# Mutating a minibinder against a Sphingomonas PEP-CTERM protein

The target is a PEP-CTERM protein-sorting domain-containing protein from Sphingomonas.

Target sequence: MKIRTMLAASAALIALSTPAHAAKIIGELSFTGFVAPIGSTKLIDATGLDFLHNNGKAGFGTILSYIGSSGVFAGAICTSGSCGEIADLPTFTGGPINGFLNFYDSLYFDLASISSVQRDPDAANGSLKLIINGTFRAPYYWENTPAVLTLTTQGSGFTTFSATVFDSAVPEPASWAMMIAGFAMLGGALRYSRKSVRVGYSRG

Starting binder: DDNVEIQRYFFLGVILRKETGDKEVFEKFKDITLRYRKGEISAEEALEEFRKLAKEVIENSKDKEKLEKLYEEMKKGR

Modelled complex:
């Protein structure tokens, strides 16, 4: 009773005293589009990617549809063939690309680096898998948030891509939340502290 | 977490702008988000405003049934 009253007051104070504007973007969005290789006619030999318009033509790349969503993107549906923009990758070794993903000038993924380029040498299934590090950005509204974009191409000629972009804002040891491992294990004994918050790169 | 739910409404605004073709729709969602971020309204107040705005946009839409399904799917994903 007294503890619940203190907790209720603390929750209200936290809601009021926490900067409402200083929240990270937590979520995952999967999407598709059309892509062609740059520097070769084959994906396995590509030195970059030309993301295509939703009619398969050159130009600014178009996100065709969303195929999965969670967190802040949960329930997001787009089937119009015009669900956002994706910029070209003229090279896999170039510098940053701000606005690499653009959701209607409102939510962005800025590419910082490409950390992995995996090539499947089977021409019949010729494909690339890219791991791209970057940042979610919604200027003025939400805190810039570390994020990862994984992108895989399908097909050997005219090709499609599938991609998943997700925040990588995992509480790290530098964060007081991870330092709570000692605190939370002791206090968390009350809650059966099965830390569900773990590093999201662990693919099971 | 109130911030995650408010972010869903922010992104709903992005989607509704796209589906209606009306840029002013998202400006209203952005205004609510900005006032919440500045601390001018509470999370509960922002959510109430978002719900009213979403229902208004959907009700005045030519594609009411489609947008209602979209809104219901967003709510299920919390």
């Amino acid at each position: 009773m007294k503890i619940r009253t203190m907790l209720a007051a603390s929750a209200a104070l936290i809601a009021l005293s926490t900067p409402a504007h200083a929240a990270k973007i937590i979520g995952e969005l999967s999407f598709t589009g059309f892509v062609a290789p740059i520097g070769s006619t084959k994906l396995i030999d590509a030195t970059g990617l030309d993301f295509l318009h939703n009619n398969g033509k050159a130009g600014f790349g178009t996100i065709l549809s969303y195929i999965g969503s969670s967190g802040v993107f949960a329930g997001a549906i787009c089937t119009s063939g015009s669900c956002g923009e994706i910029a070209d990758l003229p090279t896999f070794t170039g510098g940053p690309i701000n606005g690499f993903l653009n959701f209607y000038d409102s939510l962005y993924f800025d590419l910082a680096s490409i950390s992995s380029v995996q090539r499947d040498p089977d021409a019949a299934n010729g494909s690339l898998k890219l791991i791209i590090n970057g940042t979610f950005r919604a200027p003025y509204y939400w805190e810039n948030t570390p994020a990862v974009l994984t992108l895989t191409t399908q097909g050997s000629g005219f090709t499609t891509f599938s991609a998943t972009v997700f925040d990588s804002a995992v509480p790290e040891p530098a964060s007081w939340a991870m330092m709570i491992a000692g605190f939370a294990m002791l206090g968390g004994a009350l809650r059966y502290s099965r830390k569900s918050v773990r590093v999201g790169y662990s693919r099971g | 977490d109130d911030n995650v739910e408010i972010q869903r409404y922010f992104f709903l605004g992005v989607i509704l702008r796209k589906e209606t073709g009306d840029k002013e729709v998202f400006e209203k969602f952005k205004d609510i988000t900005l006032r919440y971020r500045k601390g001018e309204i509470s999370a509960e107040e922002a959510l109430e405003e978002f719900r009213k705005l979403a229902k208004e946009v959907i009700e005045n839409s030519k594609d009411k049934e489609k947008l209602e399904k979209l809104y219901e799917e967003m709510k299920k994903g919390r």

Every structure and outcome here is a model's prediction, and none has been measured.

## 1. N3W

What happens when N3, in the binder's first helix, becomes tryptophan?

Result: Computed binding goes down sharply. N3 rests against the target's A23, and with tryptophan the model finds no reliable placement for the binder. The large indole may not fit beside this loop. The starting design remains the current lead.

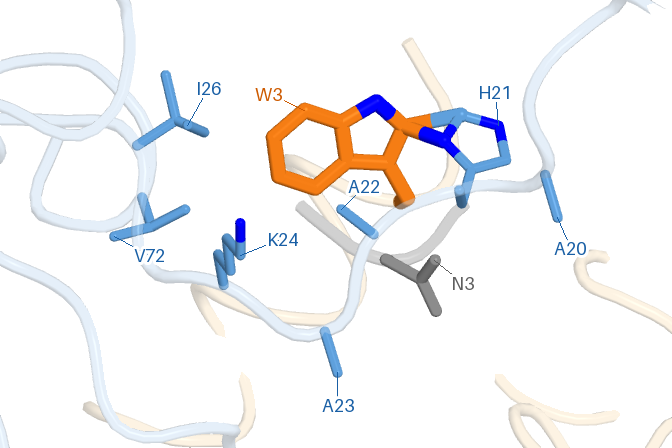
N3W near target A23 and K24, with the old side chain gray, the new one orange and target residues blue. These views use one predicted model apiece and draw its polar contacts as dashes; the discussion ignores those that don't recur across predictions.

## 2. F11E

How does glutamate fare in place of F11, also in helix 1?

Result: The variant is a far poorer predicted binder. F11 sits among the target's Y66, F73, A76 and L107, while the glutamate variant has no dependable pose. Trading an aromatic ring for a charge in such hydrophobic surroundings is probably costly.

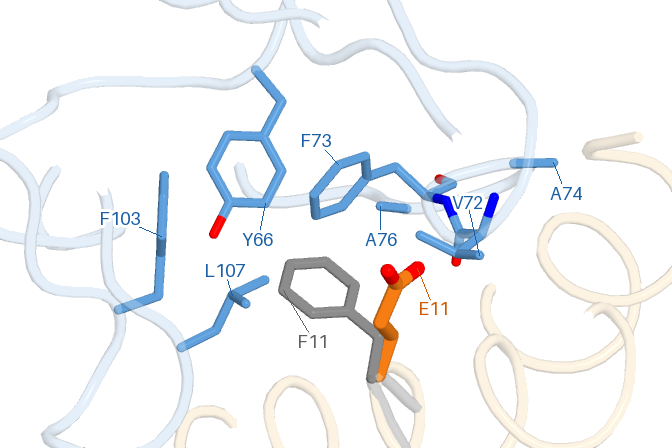
F11E laid onto the earlier design's pose, among target Y66, F73, A76 and L107.

## 3. K18Y and R37P

What if K18 in helix 1 becomes tyrosine and R37 in helix 2 becomes proline?

Result: The predicted effect is strongly negative. In the current lead, K18 touches target Y104. R37 lies against target Y140 and Y141, hydrogen bonds to their backbone, and makes a backbone-to-backbone bond with H21. The variant's placement is uncertain. Proline lacks a backbone NH and can distort helices, but either mutation could be responsible.

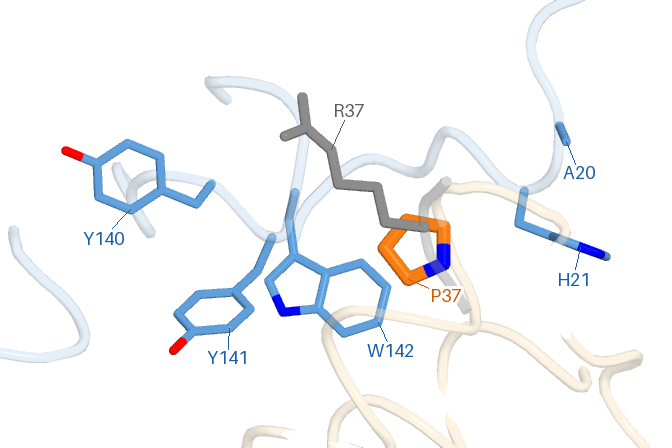
R37P near target H21, Y140 and Y141.

## 4. R37K and E73K

What do lysines do at binder position 37 and, in helix 4, position 73?

Result: By the model, this variant is less likely to bind. K37 touches target H21, Y140 and Y141 without arginine's hydrogen bonds. E73 rested on target I77, whereas K73 only grazes G75. Binder E19 gains a hydrogen bond to target T79. The losses at 37 suggest that positive charge alone is insufficient, though the charge reversal at 73 may also contribute.

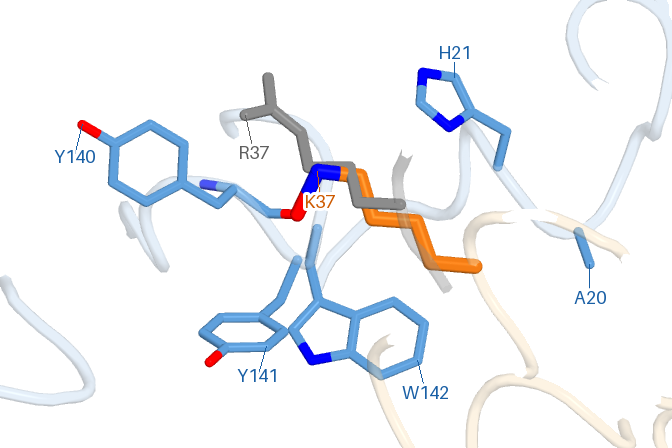
R37K beside target H21, Y140 and Y141.

## 5. V4F

What follows from replacing V4 in helix 1 with phenylalanine?

Result: The mutation is predicted to be highly deleterious. V4 nestles against target G71, and the model cannot settle on a complex for F4. Glycine lets a neighbor approach the backbone closely, so there may be too little room for a ring.

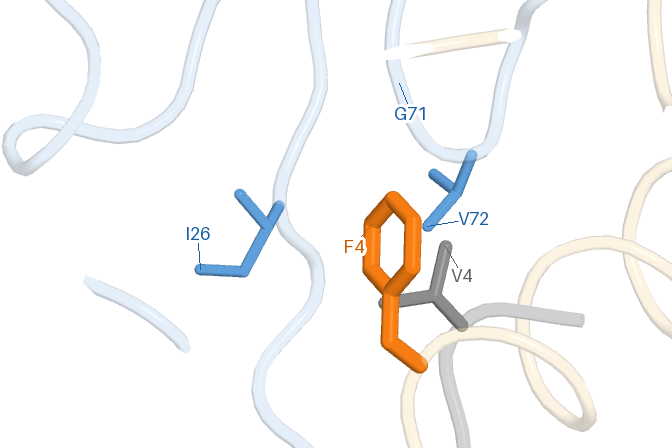
V4F near target I26, G71 and V72.

## 6. R37M

How does the binder respond to methionine at position 37?

Result: Computed binding falls steeply, and no trustworthy pose emerges. Methionine is long and flexible like arginine, but its side chain cannot donate hydrogen bonds to the backbone of target Y140 and Y141. Because this mutation is made alone, it suggests that polarity matters here.

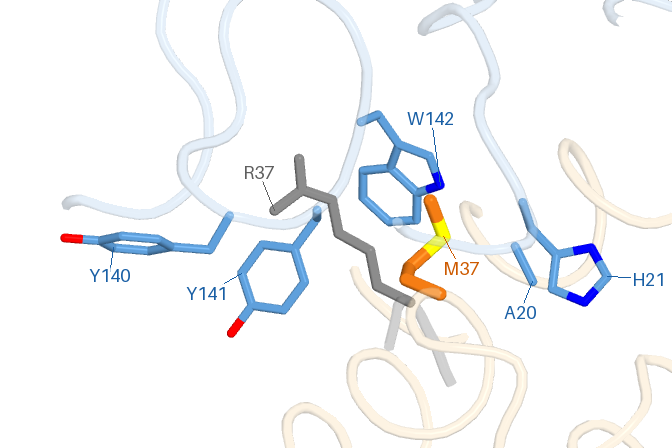
R37M near target H21, Y140 and Y141.

## 7. R37Y

And what about tyrosine at the same position?

Result: This too is a much poorer predicted binder, with no well-defined placement. Tyrosine could in principle stack with target Y140 or Y141, but its rigid ring may keep the hydroxyl from reaching the backbone groups that arginine engages.

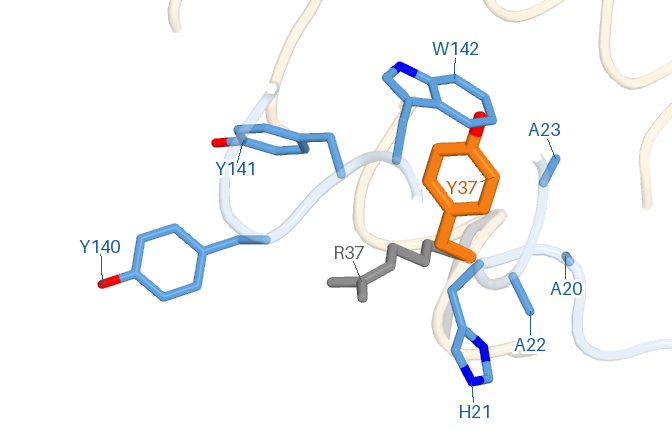
R37Y laid onto the earlier design's pose, near target H21, Y140 and Y141.

## 8. I6L

What is the effect of swapping I6, in helix 1, for its isomer leucine?

Result: The predicted effect is negative. Both side chains touch target W142, so the contacts do not explain the difference. Isoleucine's branch next to the backbone may give a better fit against the indole.

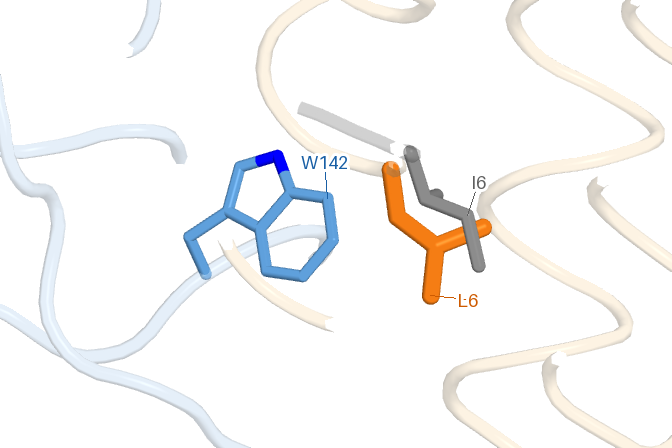
I6L beside target W142.

## 9. I6Y

How does tyrosine do at binder position 6?

Result: The model finds this variant far less likely to bind. I6 leans on target W142, but with tyrosine the complex is unresolved. Taken with the leucine result, this suggests a spot sensitive to both shape and size. The starting design is still the current lead.

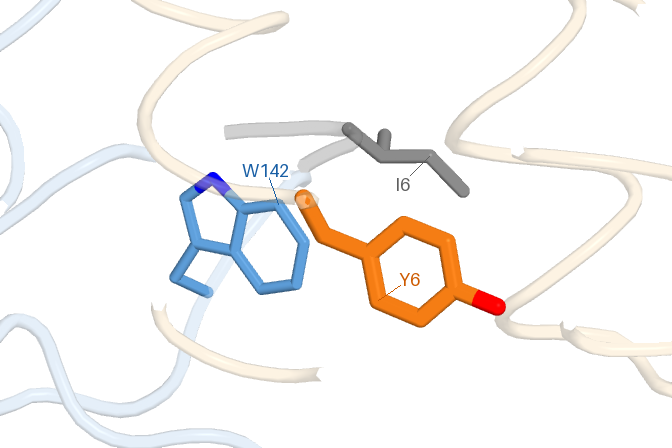
I6Y near target W142.

## 10. K38N

What happens when K38, in helix 2, becomes asparagine?

Result: Computed binding goes up. Neither residue keeps a steady contact with the target, so the contacts offer no explanation. An indirect effect on local charge or on neighboring R37 is possible. K38N is carried forward in the current lead.

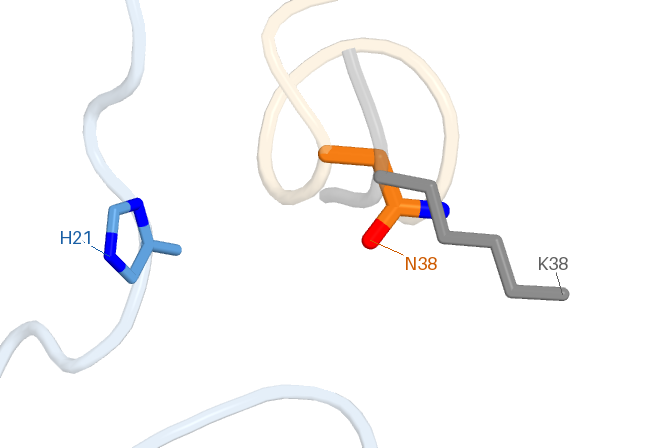
K38N, with target H21 drawn.

## 11. R8K

What does exchanging R8 for lysine do in helix 1?

Result: The variant is a better predicted binder. R8 hydrogen bonds to the backbone of target G71 and touches V72 and A74, while K8 retains only A74. Meanwhile the binder's terminal R78 gains a backbone-to-backbone bond with G71. The slimmer lysine may make room for that arrangement, so losing a hydrogen bond need not be a net cost. R8K joins K38N in the current lead.

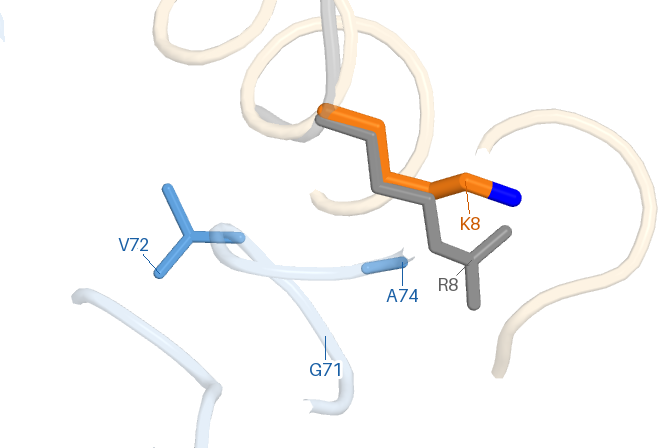
R8K beside target G71, V72 and A74.

## 12. I15Y

What if I15, in helix 1, becomes tyrosine?

Result: The predicted effect is large and negative. I15 only brushes target Y66 and Y104, whereas Y15 reaches I77 and C78 and hydrogen bonds to the I77 backbone. Elsewhere, binder R37 gains contact with target A22 but loses its backbone bond to H21, and binder Y36 leaves target W142. The ring may win its local contacts by shifting the binder out of a better position.

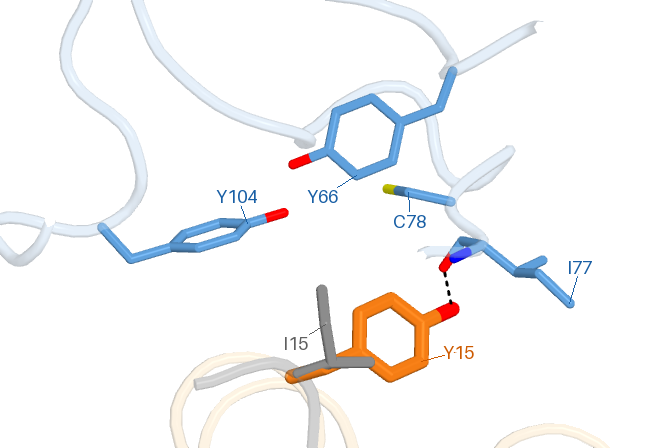
I15Y among target Y66, I77, C78 and Y104.

## 13. V14M and R37Q

How do methionine at 14, in helix 1, and glutamine at 37, in helix 2, perform together?

Result: The pair is predicted to be beneficial. V14 touches target Y104 and S106, and the longer M14 also reaches the hydrophobic strand residue L107. In the current lead, R37 touches target P19 and Y141 and makes backbone-to-backbone bonds with A20 and H21. Q37 keeps only Y141 and hydrogen bonds to its backbone. Binder K8 gains target V72, F11 gains Y104, and Y36 loses W142.

Methionine may fill space that valine leaves empty, and glutamine's amide may supply the polar link missing from K37 and M37. Neither mutation can be credited alone, and both enter the current lead.

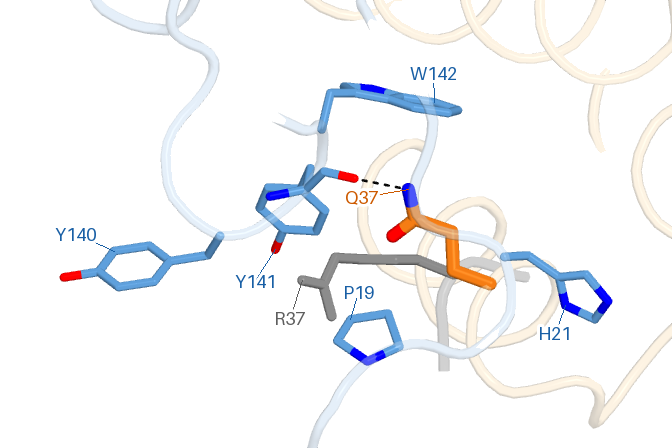
R37Q near target H21, Y140 and Y141.

## 14. I6V and K8F

What comes of valine at 6 and phenylalanine at 8, both in helix 1?

Result: Computed binding drops a long way. V6 still touches target W142, and F8 keeps A74 but loses K8's contact with V72. New contacts, from binder L34 to target Y141 and from binder M74 to target G75 and A76, do not compensate. Valine may cover the indole less well, or phenylalanine may sit awkwardly on the loop; the variant cannot separate these possibilities.

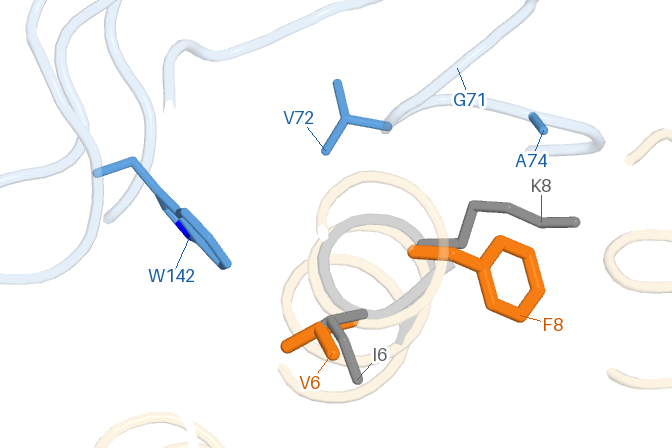
K8F and I6V near target V72, A74 and W142.

## 15. V4L and F10Y

What happens in helix 1 with leucine at 4 and tyrosine at 10?

Result: By the model, binding becomes much less likely. V4 touches target I26 and G71, but L4 keeps only G71. Y10 retains phenylalanine's partners, target Y141 and W142, and binder I15 gains target A76. These modest changes do not clearly explain so large a drop. Crowding at 4 would agree with V4F, though burying tyrosine's hydroxyl could also be costly.

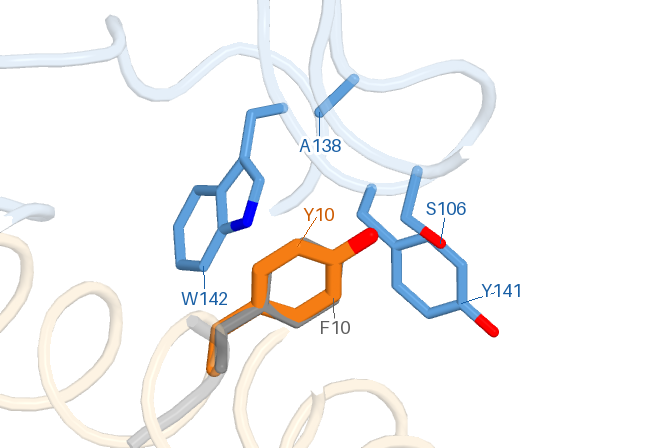
F10Y beside target A138, Y141 and W142.

## 16. M14Q and F26R

What about glutamine at 14, in helix 1, with arginine at 26, in helix 2?

Result: Together they are predicted to be strongly deleterious. Q14 keeps target Y104 and S106 and adds a hydrogen bond to S106, but loses L107. F26 rested on S106, whereas R26 only skims Y104, D105 and S106. Binder R17 loses its bond to the target Y104 backbone and K8 loses V72, while binder I15 and L34 gain target A76 and Y141, respectively. Making both side chains polar probably sacrifices useful hydrophobic packing, though their separate costs are unknown.

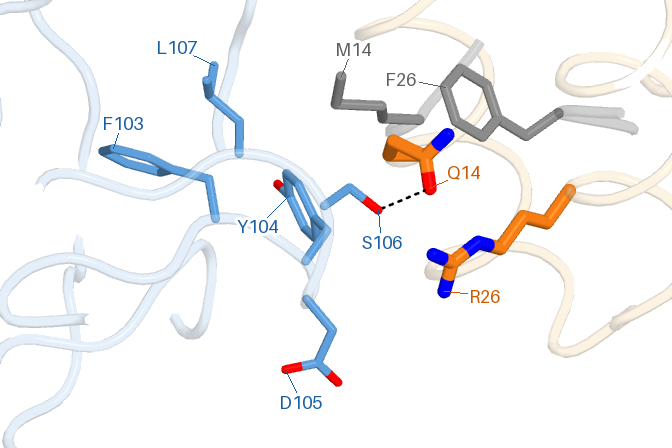
M14Q and F26R near target Y104, D105, S106 and L107.

## The final design

The best design overall carries R8K, V14M, R37Q and K38N. It is a far better predicted binder than the start, and the model is confident in its interface.

Final binder: DDNVEIQKYFFLGMILRKETGDKEVFEKFKDITLRYQNGEISAEEALEEFRKLAKEVIENSKDKEKLEKLYEEMKKGR

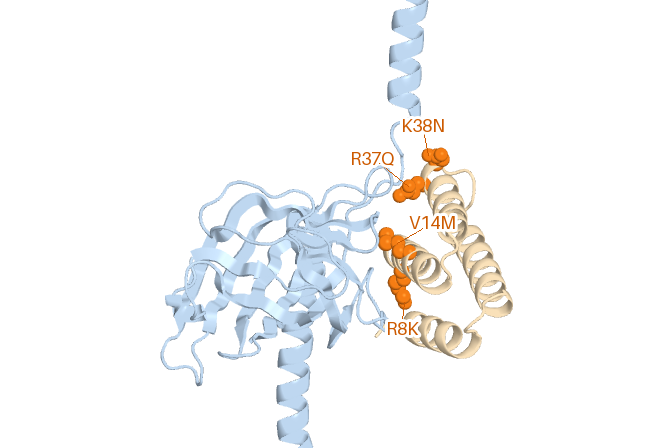
The final complex, with the target pale blue, the binder pale orange and side chains that differ from the start as orange spheres.

## What does this target want from a binder?

The predictions favor a closely fitted hydrophobic face on helix 1. Binder F11 sits among target V72, F73, A76, F103, Y104 and L107, with M14 alongside reaching L107. Binder I6 and F10 cover target W142, and F10 also meets Y141. The model prefers isoleucine at 6 and small side chains at 3 and 4. Keeping F10, M14 and F26 is supported only by paired mutations.

Around this core, the modelled interface uses polar side chains to engage the target's backbone. Binder Q7 bonds to target K24 and I26, and binder R17 to Y104, although neither position is mutated here. Position 37 appears to want a flexible hydrogen bond donor that reaches target Y141, such as arginine or, alongside M14, glutamine. Lysine is favored over arginine at 8, and asparagine over lysine at 38.

The predictions argue against charge at 11, methionine or tyrosine at 37, and large aromatics at 3, 4, 6 and 15. They also caution against judging a mutation by its own new contacts, since a gain in one place can accompany losses elsewhere on the interface.